# Mutations of an antibody Fv directed at a Vibrio Fido domain-containing protein

The target was a Fido domain-containing protein from Vibrio.

Target sequence (residues cited without a prefix): MISLSIDDVVTIHDSILETERGAAGYHGDDRLGGALGRIDNQIQYNGLDDVFDIAAWYVEAIAMGHCFADANKRTALASALTFLEWNDISIEEDERLASVVEDLVKRNIDRNDLADVFSSLSIL

Starting Fv (heavy chain H:, light chain L:, each numbered sequentially): VH: QVQLVQSGAEVKKPGASVKVSCKASGYIITIYSINWMRQAPGQGLEWMGWIYPFFDKTKYADKFQGRVTFTLDTSISTAYMELSRLRSDDTAVYYCARFTFRTLSVTYWGQGTLVTVSS VL: DVVMTQSPLSLPVTLGQPASISCRSSQSLLGSDGKNTLHWYLQKPGQSPQLLIYKVSNRDSGVPDRFSGSGSGTDFTLKISRVEAEDVGVYYCMQYQNQRITFGQGTKLEIK

Co-folded model of the target and the binder:
Amino acid sequence: MISLSIDDVVTIHDSILETERGAAGYHGDDRLGGALGRIDNQIQYNGLDDVFDIAAWYVEAIAMGHCFADANKRTALASALTFLEWNDISIEEDERLASVVEDLVKRNIDRNDLADVFSSLSIL
Amino acid sequence: QVQLVQSGAEVKKPGASVKVSCKASGYIITIYSINWMRQAPGQGLEWMGWIYPFFDKTKYADKFQGRVTFTLDTSISTAYMELSRLRSDDTAVYYCARFTFRTLSVTYWGQGTLVTVSS
Amino acid sequence: DVVMTQSPLSLPVTLGQPASISCRSSQSLLGSDGKNTLHWYLQKPGQSPQLLIYKVSNRDSGVPDRFSGSGSGTDFTLKISRVEAEDVGVYYCMQYQNQRITFGQGTKLEIK
Repeated sequence: MISLSIDDVVTIHDSILETERGAAGYHGDDRLGGALGRIDNQIQYNGLDDVFDIAAWYVEAIAMGHCFADANKRTALASALTFLEWNDISIEEDERLASVVEDLVKRNIDRNDLADVFSSLSIL
Repeated sequence: QVQLVQSGAEVKKPGASVKVSCKASGYIITIYSINWMRQAPGQGLEWMGWIYPFFDKTKYADKFQGRVTFTLDTSISTAYMELSRLRSDDTAVYYCARFTFRTLSVTYWGQGTLVTVSS
Repeated sequence: DVVMTQSPLSLPVTLGQPASISCRSSQSLLGSDGKNTLHWYLQKPGQSPQLLIYKVSNRDSGVPDRFSGSGSGTDFTLKISRVEAEDVGVYYCMQYQNQRITFGQGTKLEIK
């Protein structure tokens, strides 16, 4: 299983801002490193091994962790899809996924709901 | 709490149609598929198909293709199953159930709706 | 379509004794990921079906550990180590492949 690094997420974020408008800014390795470290701990110690669950953990951590000045939700989604791709699950980005990430940030849905949406997209 | 509540029992004559409702609460109805099953008296479970609102997709079991239609009204969080050209062997309890893609199983079931088709 | 065949169809059991239910599929349920999408449901009298075991051997939340599942490919088994009165009902195996679902015929478990 191939996990995301700090540099991977920052690269994705910066790539988004090259093609879309938004304020540049990164709040440092401590926030993002802490968020990614918690995911790694879940994988290592708490039996987190489902790639769709892990992808949803990335979305929550990045979208709600305030790691960047802008594009946190877009970075979160792109990072999760990149993780899935690196682990042999190809999902095309779909604007309806942005609405689901918004619902997660608003706490209208939880990580399990998002993981299920990702899973559905891999088989339909 | 996730809950699926179905419409009440119906009695129909052969050749009619029936529309069973399934109201969802406790989750956002558009992000999960709803599967429909039926169970004739004293018989086993039979899958009829599913609707997945997220992608606006449906799938029907071959046996029911052309006779069954699944629809959704998101404004009232309600799924519908309509079965046309009813015959006596369509007498059954009809169930809706929410599908969980990560387990590939149906997990939450409605209480069932008895549809009786008799002349 | 995948045909699911259960045996026995009727299973009278003495309270406290073990029970075993077989489910056979007409084609392999083994996916490319090495996992089988075969589930077990219990329909208690007058109730809707409820999930017991998903993907062969995983107990759903709140299912007692006296229930266990095993098998691979085309042959699957549900075991109850000690039957209790609350276990009465009809047991169904269910498969998922190619966006389609098929149920077994059901096994009626009764206390004799």

All structures and effects on binding described here were predicted by computation, and none was measured in a laboratory.

## CDR-H3 and the target surface from D116 to L124

The mutant H:F101→V + H:R102→S was predicted to bind far more weakly than its parent, the starting Fv. In the parent, H:F101 lay against D116, S119, S120, I123 and L124, with its backbone hydrogen-bonded to D116 and S119. H:R102 formed a salt bridge with D53, contacted A115 and D116, and made a backbone hydrogen bond to D116. With both side chains shortened, the Fv could not be placed reliably on the target, and the effects of the two mutations could not be separated.

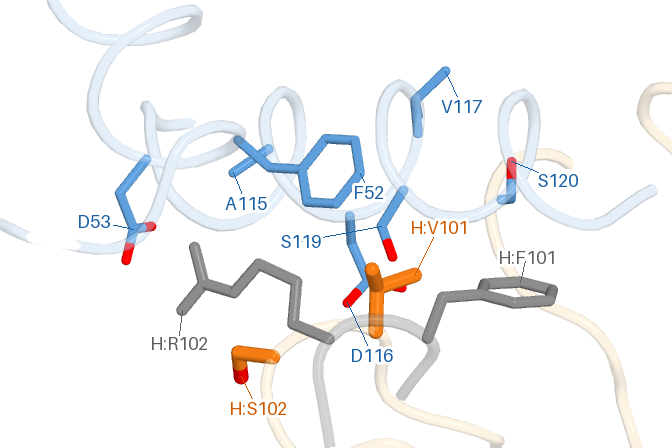
H:F101→V + H:R102→S, overlaid on the parent's pose near D53, D116, S119 and S120, with old side chains in gray, new ones in orange and target residues in blue. Here and below, any dashes link polar atoms that lie close in one sampled model; the description keeps to bonds found in a majority of the models.

With H:F101→N alone, predicted affinity fell sharply. The aromatic ring gave way to a small polar amide, and no dependable model of the complex emerged. Asparagine was probably a poor match for a surface that included the nonpolar I123 and L124.

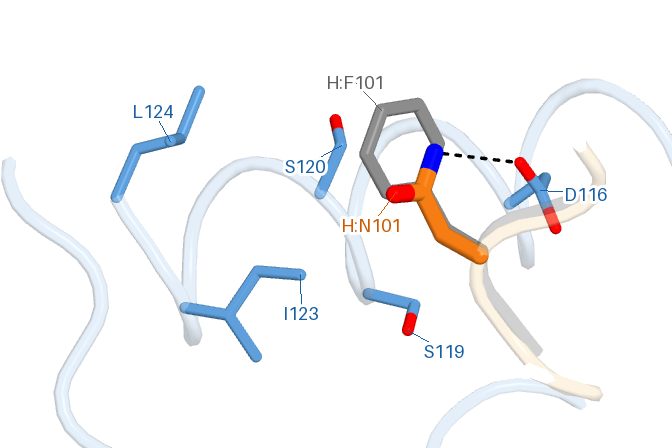
H:F101→N beside D116, S119, S120, I123 and L124.

H:F99→A was expected to reduce affinity. Phenylalanine and alanine alike only grazed D116, so the direct contacts did not explain the result. Elsewhere, H:F55 exchanged its contact with R96 for one with S120, and H:R102 reached the target's F52. The ring of H:F99 may have served mainly to support the binding loops.

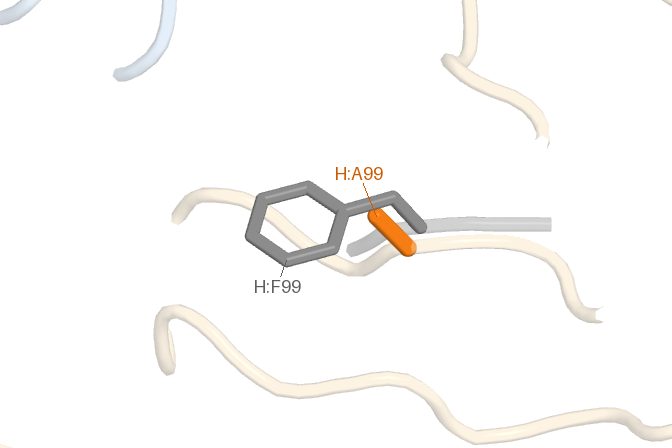
H:F99→A, with no target residue near enough to be drawn.

The H:F101→T mutant was predicted to bind worse than the parent. Threonine kept the backbone hydrogen bond to D116, still touched S119, S120 and I123, and added a hydrogen bond to S120. However, it gave up the backbone bond to S119 and the packing against D116 and L124. In CDR-H2, H:W50 lost L124, and H:F55 traded R96 for S120. The new polar contact apparently did not make up for the surface that the ring had covered.

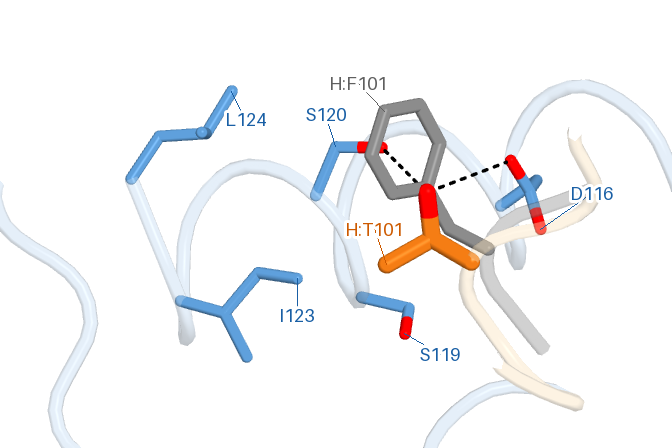
H:F101→T with D116, S119, S120, I123 and L124.

## The surrounding loops and their pairing with CDR-H3

In CDR-H1, H:Y32→F was predicted to be harmful. The ring still rested against D113 and D116, but removing the hydroxyl abolished the hydrogen bond to D113. H:F55 also lost contact with R96. Because the local packing survived, the result suggested that a hydroxyl able to donate a hydrogen bond to this aspartate was a useful part of the interface.

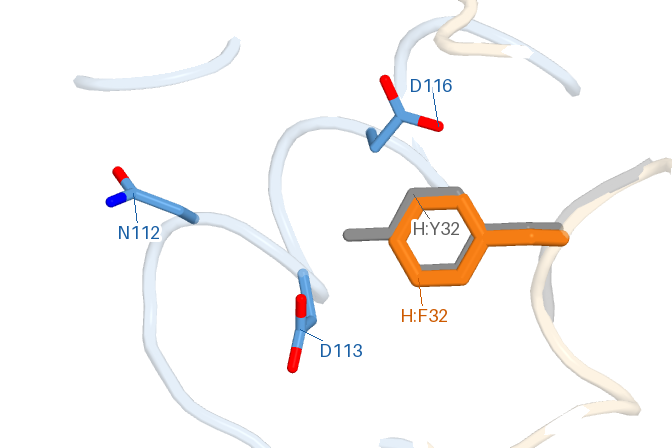
H:Y32→F next to N112, D113 and D116.

Predicted affinity fell for H:K57→W + L:Q99→V. In CDR-H2, tryptophan packed against L124, which lysine had only brushed, while in CDR-L3 valine preserved the contact that glutamine had made with the same residue. Adding hydrophobic surface around L124 in this way brought no predicted benefit, and the contacts showed neither why nor which mutation was responsible.

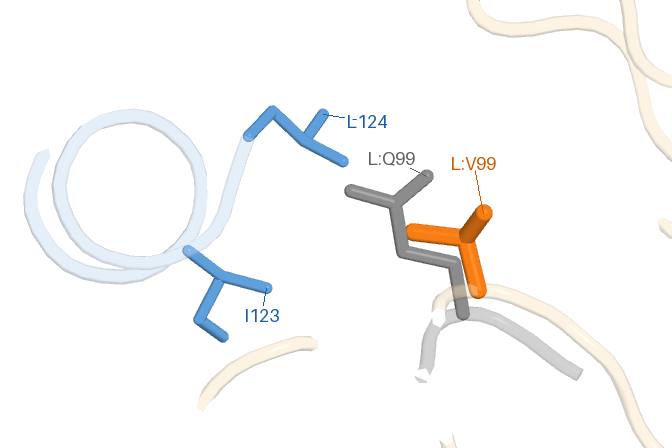
L:Q99→V beside I123 and L124.

H:F99→Y, in CDR-H3, was expected to reduce affinity greatly. The mutation added only a hydroxyl to a residue that scarcely reached D116, yet the mutant had no reliable binding pose. Taken with the alanine mutant, this suggested a snug, nonpolar site within the Fv that suited phenylalanine, although no target contact established that explanation.

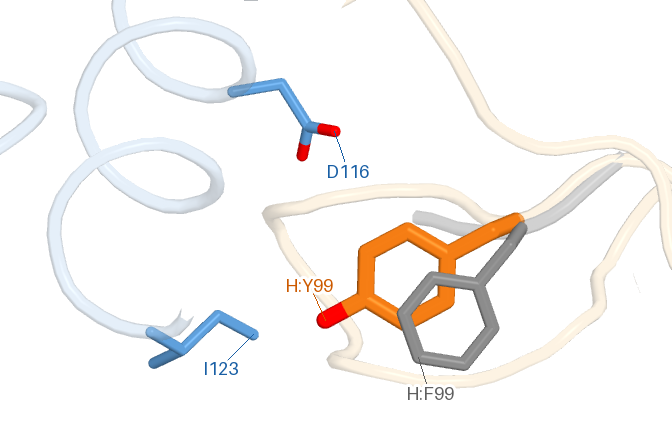
H:F99→Y, overlaid on the parent's pose, with D116 and I123.

The combination H:Y32→D + H:F101→Y was predicted to bind far worse, and its placement on the target was too uncertain to assign contacts. In the parent's geometry, H:D32 would have put a negative charge beside D113 and D116, in place of a ring and a hydrogen-bond donor. Repulsion was therefore a plausible cause, but the tyrosine at H:101 could not be judged separately.

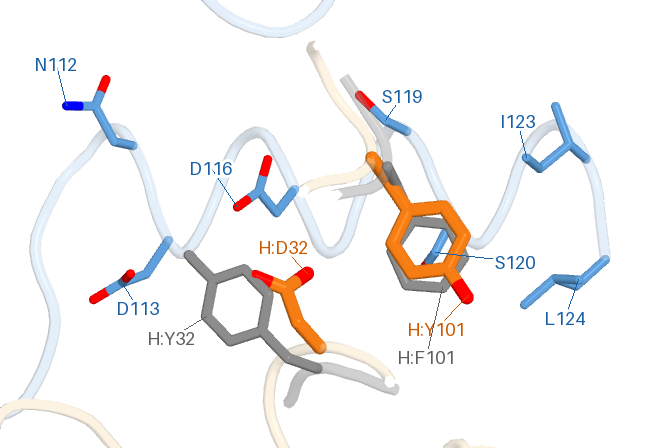
H:Y32→D + H:F101→Y with D113, D116, S119, S120, I123 and L124.

For H:Y32→D + H:R102→L, predicted affinity fell steeply. Again, no trustworthy pose was obtained. Besides bringing aspartate toward an acidic surface, this pair replaced the arginine that bridged to D53 with a side chain incapable of polar bonds. Either change could have contributed, and the starting Fv remained the parent.

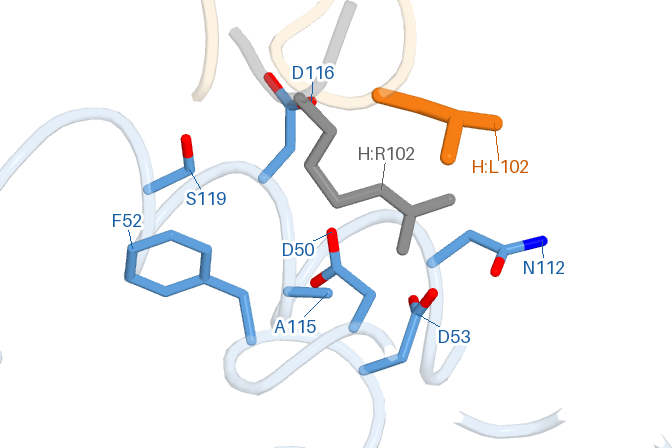
H:R102→L, overlaid on the parent's pose near D50, D53, A115 and D116.

H:T100→K + H:F101→W was predicted to bind more tightly and became the new parent. Tryptophan preserved the backbone hydrogen bonds to D116 and S119 and lay against the same residues as phenylalanine, including I123 and L124. H:K100, like the threonine before it, made only marginal contact with D116, and H:W50 lost its contact with L124. The larger ring may have covered the surface more fully, or the lysine may have complemented the nearby negative charge, but neither mutation was examined alone.

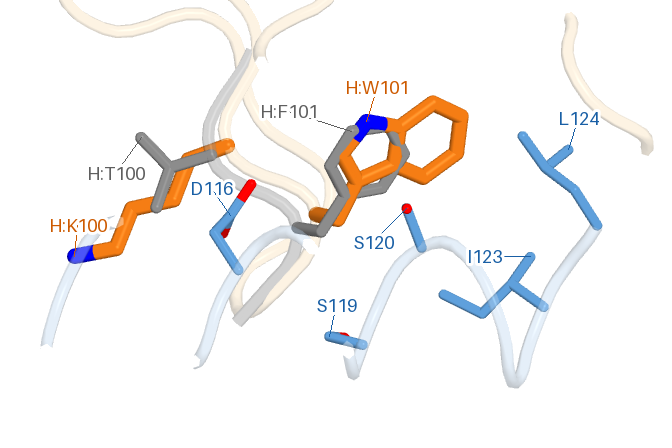
H:T100→K + H:F101→W beside D116, S119, S120, I123 and L124.

## CDR-H2 and CDR-H1, facing V100, D113 and S120

H:F54→L was expected to enhance affinity and was carried forward. Leucine retained the hydrophobic contacts with V100 and V117 but gave up the packing and backbone hydrogen bond with R96. Its neighbor H:F55 gained D94 and V117 while releasing L124, against which H:K57 now packed, and H:I31 lost D113. A smaller aliphatic side chain may have let CDR-H2 settle more favorably against the valines, outweighing the lost hydrogen bond.

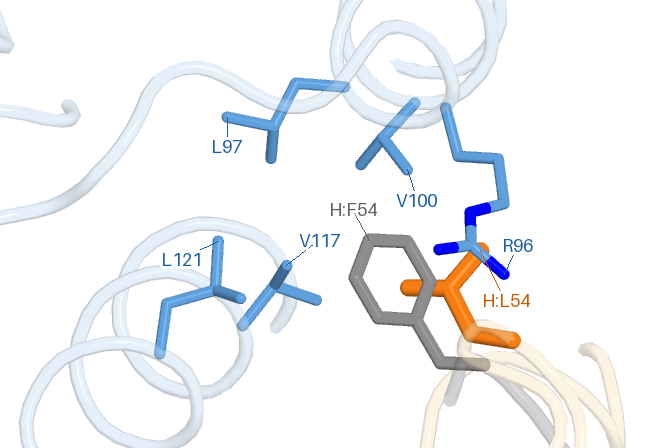
H:F54→L among R96, L97, V100, V117 and L121.

Relative to this parent, H:Y32→R + H:Y52→F was predicted to be very harmful. H:R32 formed salt bridges with D113 and D116 but lacked the tyrosine's packing against D113, which H:I31 now touched. H:F52 remained against S120 and L124 without the hydrogen bond to S120. The new charge pairs apparently could not replace what the tyrosines had supplied, although the cost could not be assigned to either position.

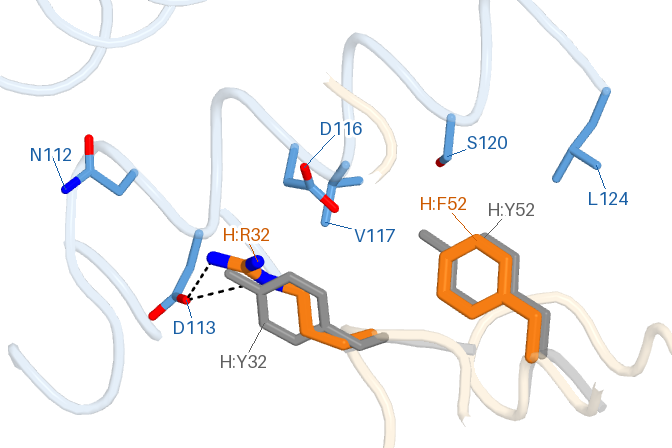
H:Y32→R + H:Y52→F with D113, D116, S120 and L124.

The mutant H:Y32→N + H:Y52→M was predicted to bind much more weakly. H:N32 made no persistent contact with the target, and H:M52 kept only L124, losing both the packing and the hydrogen bond at S120. H:F55 also lost V117. New contacts appeared elsewhere: H:I31 with D113, H:W50 with L124, and a salt bridge from H:R98 to D113. They seemingly did not compensate for the missing rings and hydroxyls.

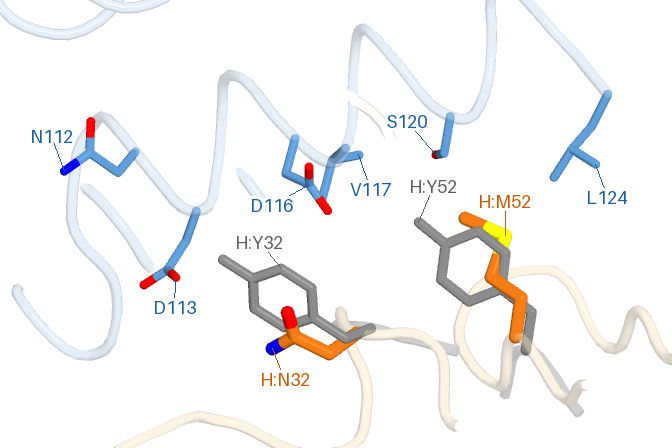
H:Y32→N + H:Y52→M near D113, D116, V117, S120 and L124.

## The surfaces around I123, D53 and I109

H:W101→H + L:Y96→W left predicted affinity about the same and was not retained. Histidine kept the backbone bonds to D116 and S119 and added a hydrogen bond to D116, but no longer reached I123 or L124. Meanwhile, L:W96 packed against I123, which the tyrosine had only skimmed, and H:F55 exchanged V117 for L124. H:I28 gained D103, and H:I31 gained D113. Neighboring residues may thus have taken over the hydrophobic surface that the smaller ring left uncovered.

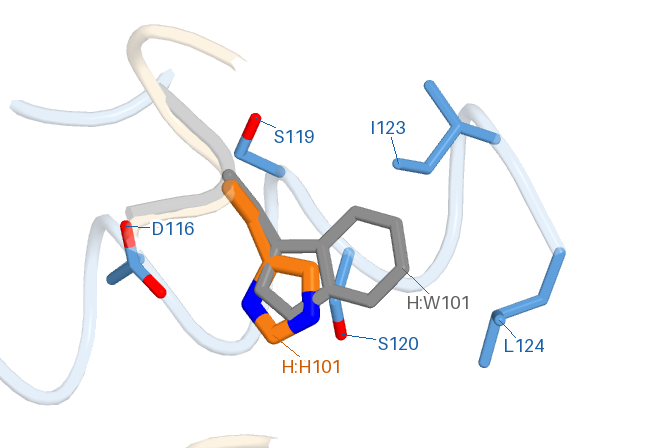
H:W101→H beside D116, S119, S120, I123 and L124.

H:R102→Y was predicted to be harmless but no more than that, and the parent was kept. In this parent, arginine formed salt bridges with D50 as well as D53. Tyrosine instead packed against these aspartates and hydrogen-bonded to D53, preserving the backbone bond to D116. Packing against A115 and D116 was lost, as was the backbone bond from H:W101 to S119. A positive charge thus appeared dispensable at H:102 when other contacts replaced it.

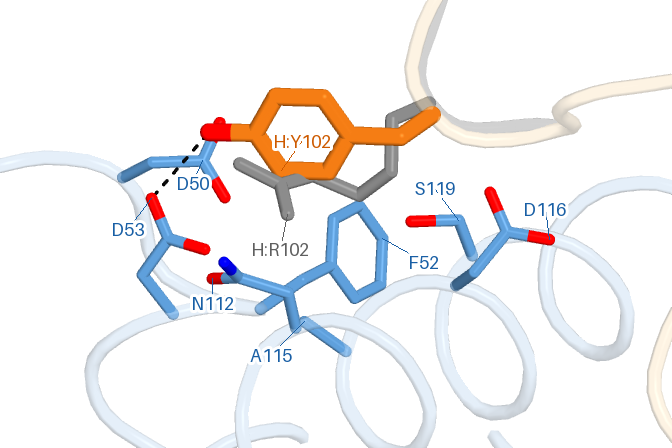
H:R102→Y with D50, D53, A115, D116 and S119.

Predicted affinity rose with H:R102→Q, which was incorporated into the parent. Glutamine replaced the salt bridges with hydrogen bonds to D50 and D53 and kept the backbone bond to D116. Unlike tyrosine, it also maintained the packing against A115 and D116. One possible explanation was that the shorter, neutral amide engaged the same partners while being less costly to remove from water than arginine.

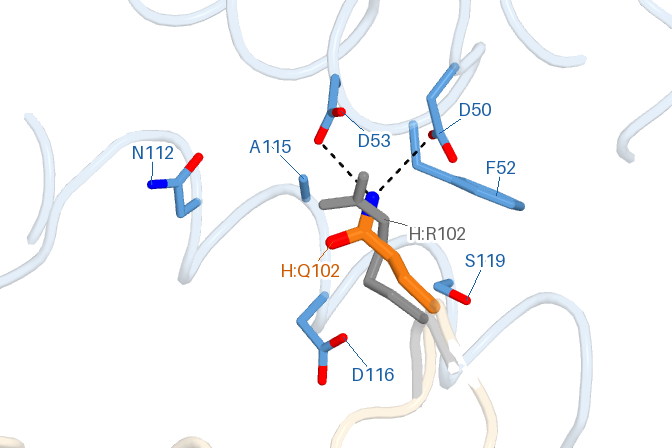
H:R102→Q with D50, D53, A115 and D116.

In CDR-H1, the H:I28→P mutant was predicted to bind about as well as the parent and was not carried forward. Isoleucine had touched N108 and I109 in a target loop, whereas proline touched only I109. The contact with N108 therefore seemed to contribute little.

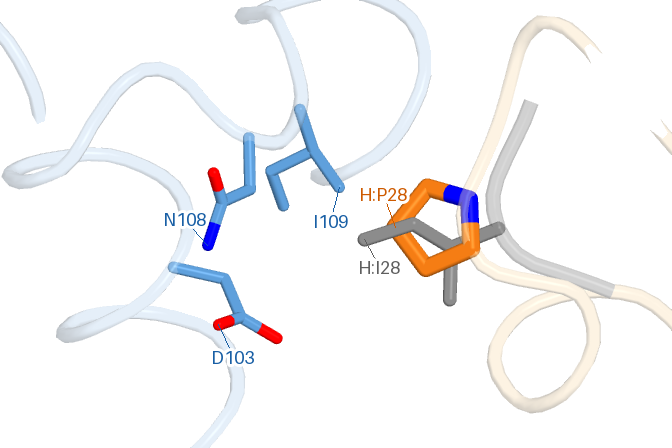
H:I28→P near D103, N108 and I109.

## The interface as a whole

The best design carried H:F54→L + H:T100→K + H:F101→W + H:R102→Q. It was predicted to bind far better than the starting Fv, and its interface was modelled with confidence.

Final Fv: VH: QVQLVQSGAEVKKPGASVKVSCKASGYIITIYSINWMRQAPGQGLEWMGWIYPLFDKTKYADKFQGRVTFTLDTSISTAYMELSRLRSDDTAVYYCARFKWQTLSVTYWGQGTLVTVSS VL: DVVMTQSPLSLPVTLGQPASISCRSSQSLLGSDGKNTLHWYLQKPGQSPQLLIYKVSNRDSGVPDRFSGSGSGTDFTLKISRVEAEDVGVYYCMQYQNQRITFGQGTKLEIK

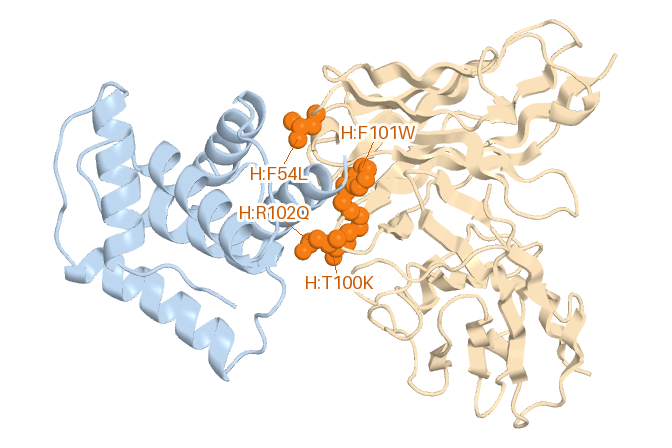
The whole final complex, with the target in pale blue, the Fv in pale orange and side chains that differ from the start as orange spheres.

The predictions favored an interface centered on CDR-H3, with backbone hydrogen bonds to D116 and S119 and a large aromatic residue at H:101 extending to I123 and L124. Tryptophan served there together with H:K100, and histidine was tolerated when accompanied by L:W96. At H:102, the preferred side chain was glutamine, which hydrogen-bonded to D50 and D53 while staying against A115 and D116.

Around this center, the predictions favored tyrosines at H:32 and H:52, which combined ring packing with hydrogen bonds to D113 and S120, respectively. The nonpolar patch of V100, V117 and L121 was best served by leucine at H:54 beside H:F55. In the final model, H:D56 also formed a salt bridge with R96 and H:L104 touched I123, although neither position was varied.

The changes to avoid, according to the predictions, were small polar residues at H:101, replacement of H:F99 by alanine or tyrosine, and loss of the H:Y32 hydroxyl. Aspartate at H:32 and added hydrophobic surface at H:57 and L:99 were also disfavored, though only as parts of double mutants. Despite the target's many aspartates, the predictions favored well-placed hydrogen-bond donors that preserved close packing over salt bridges alone.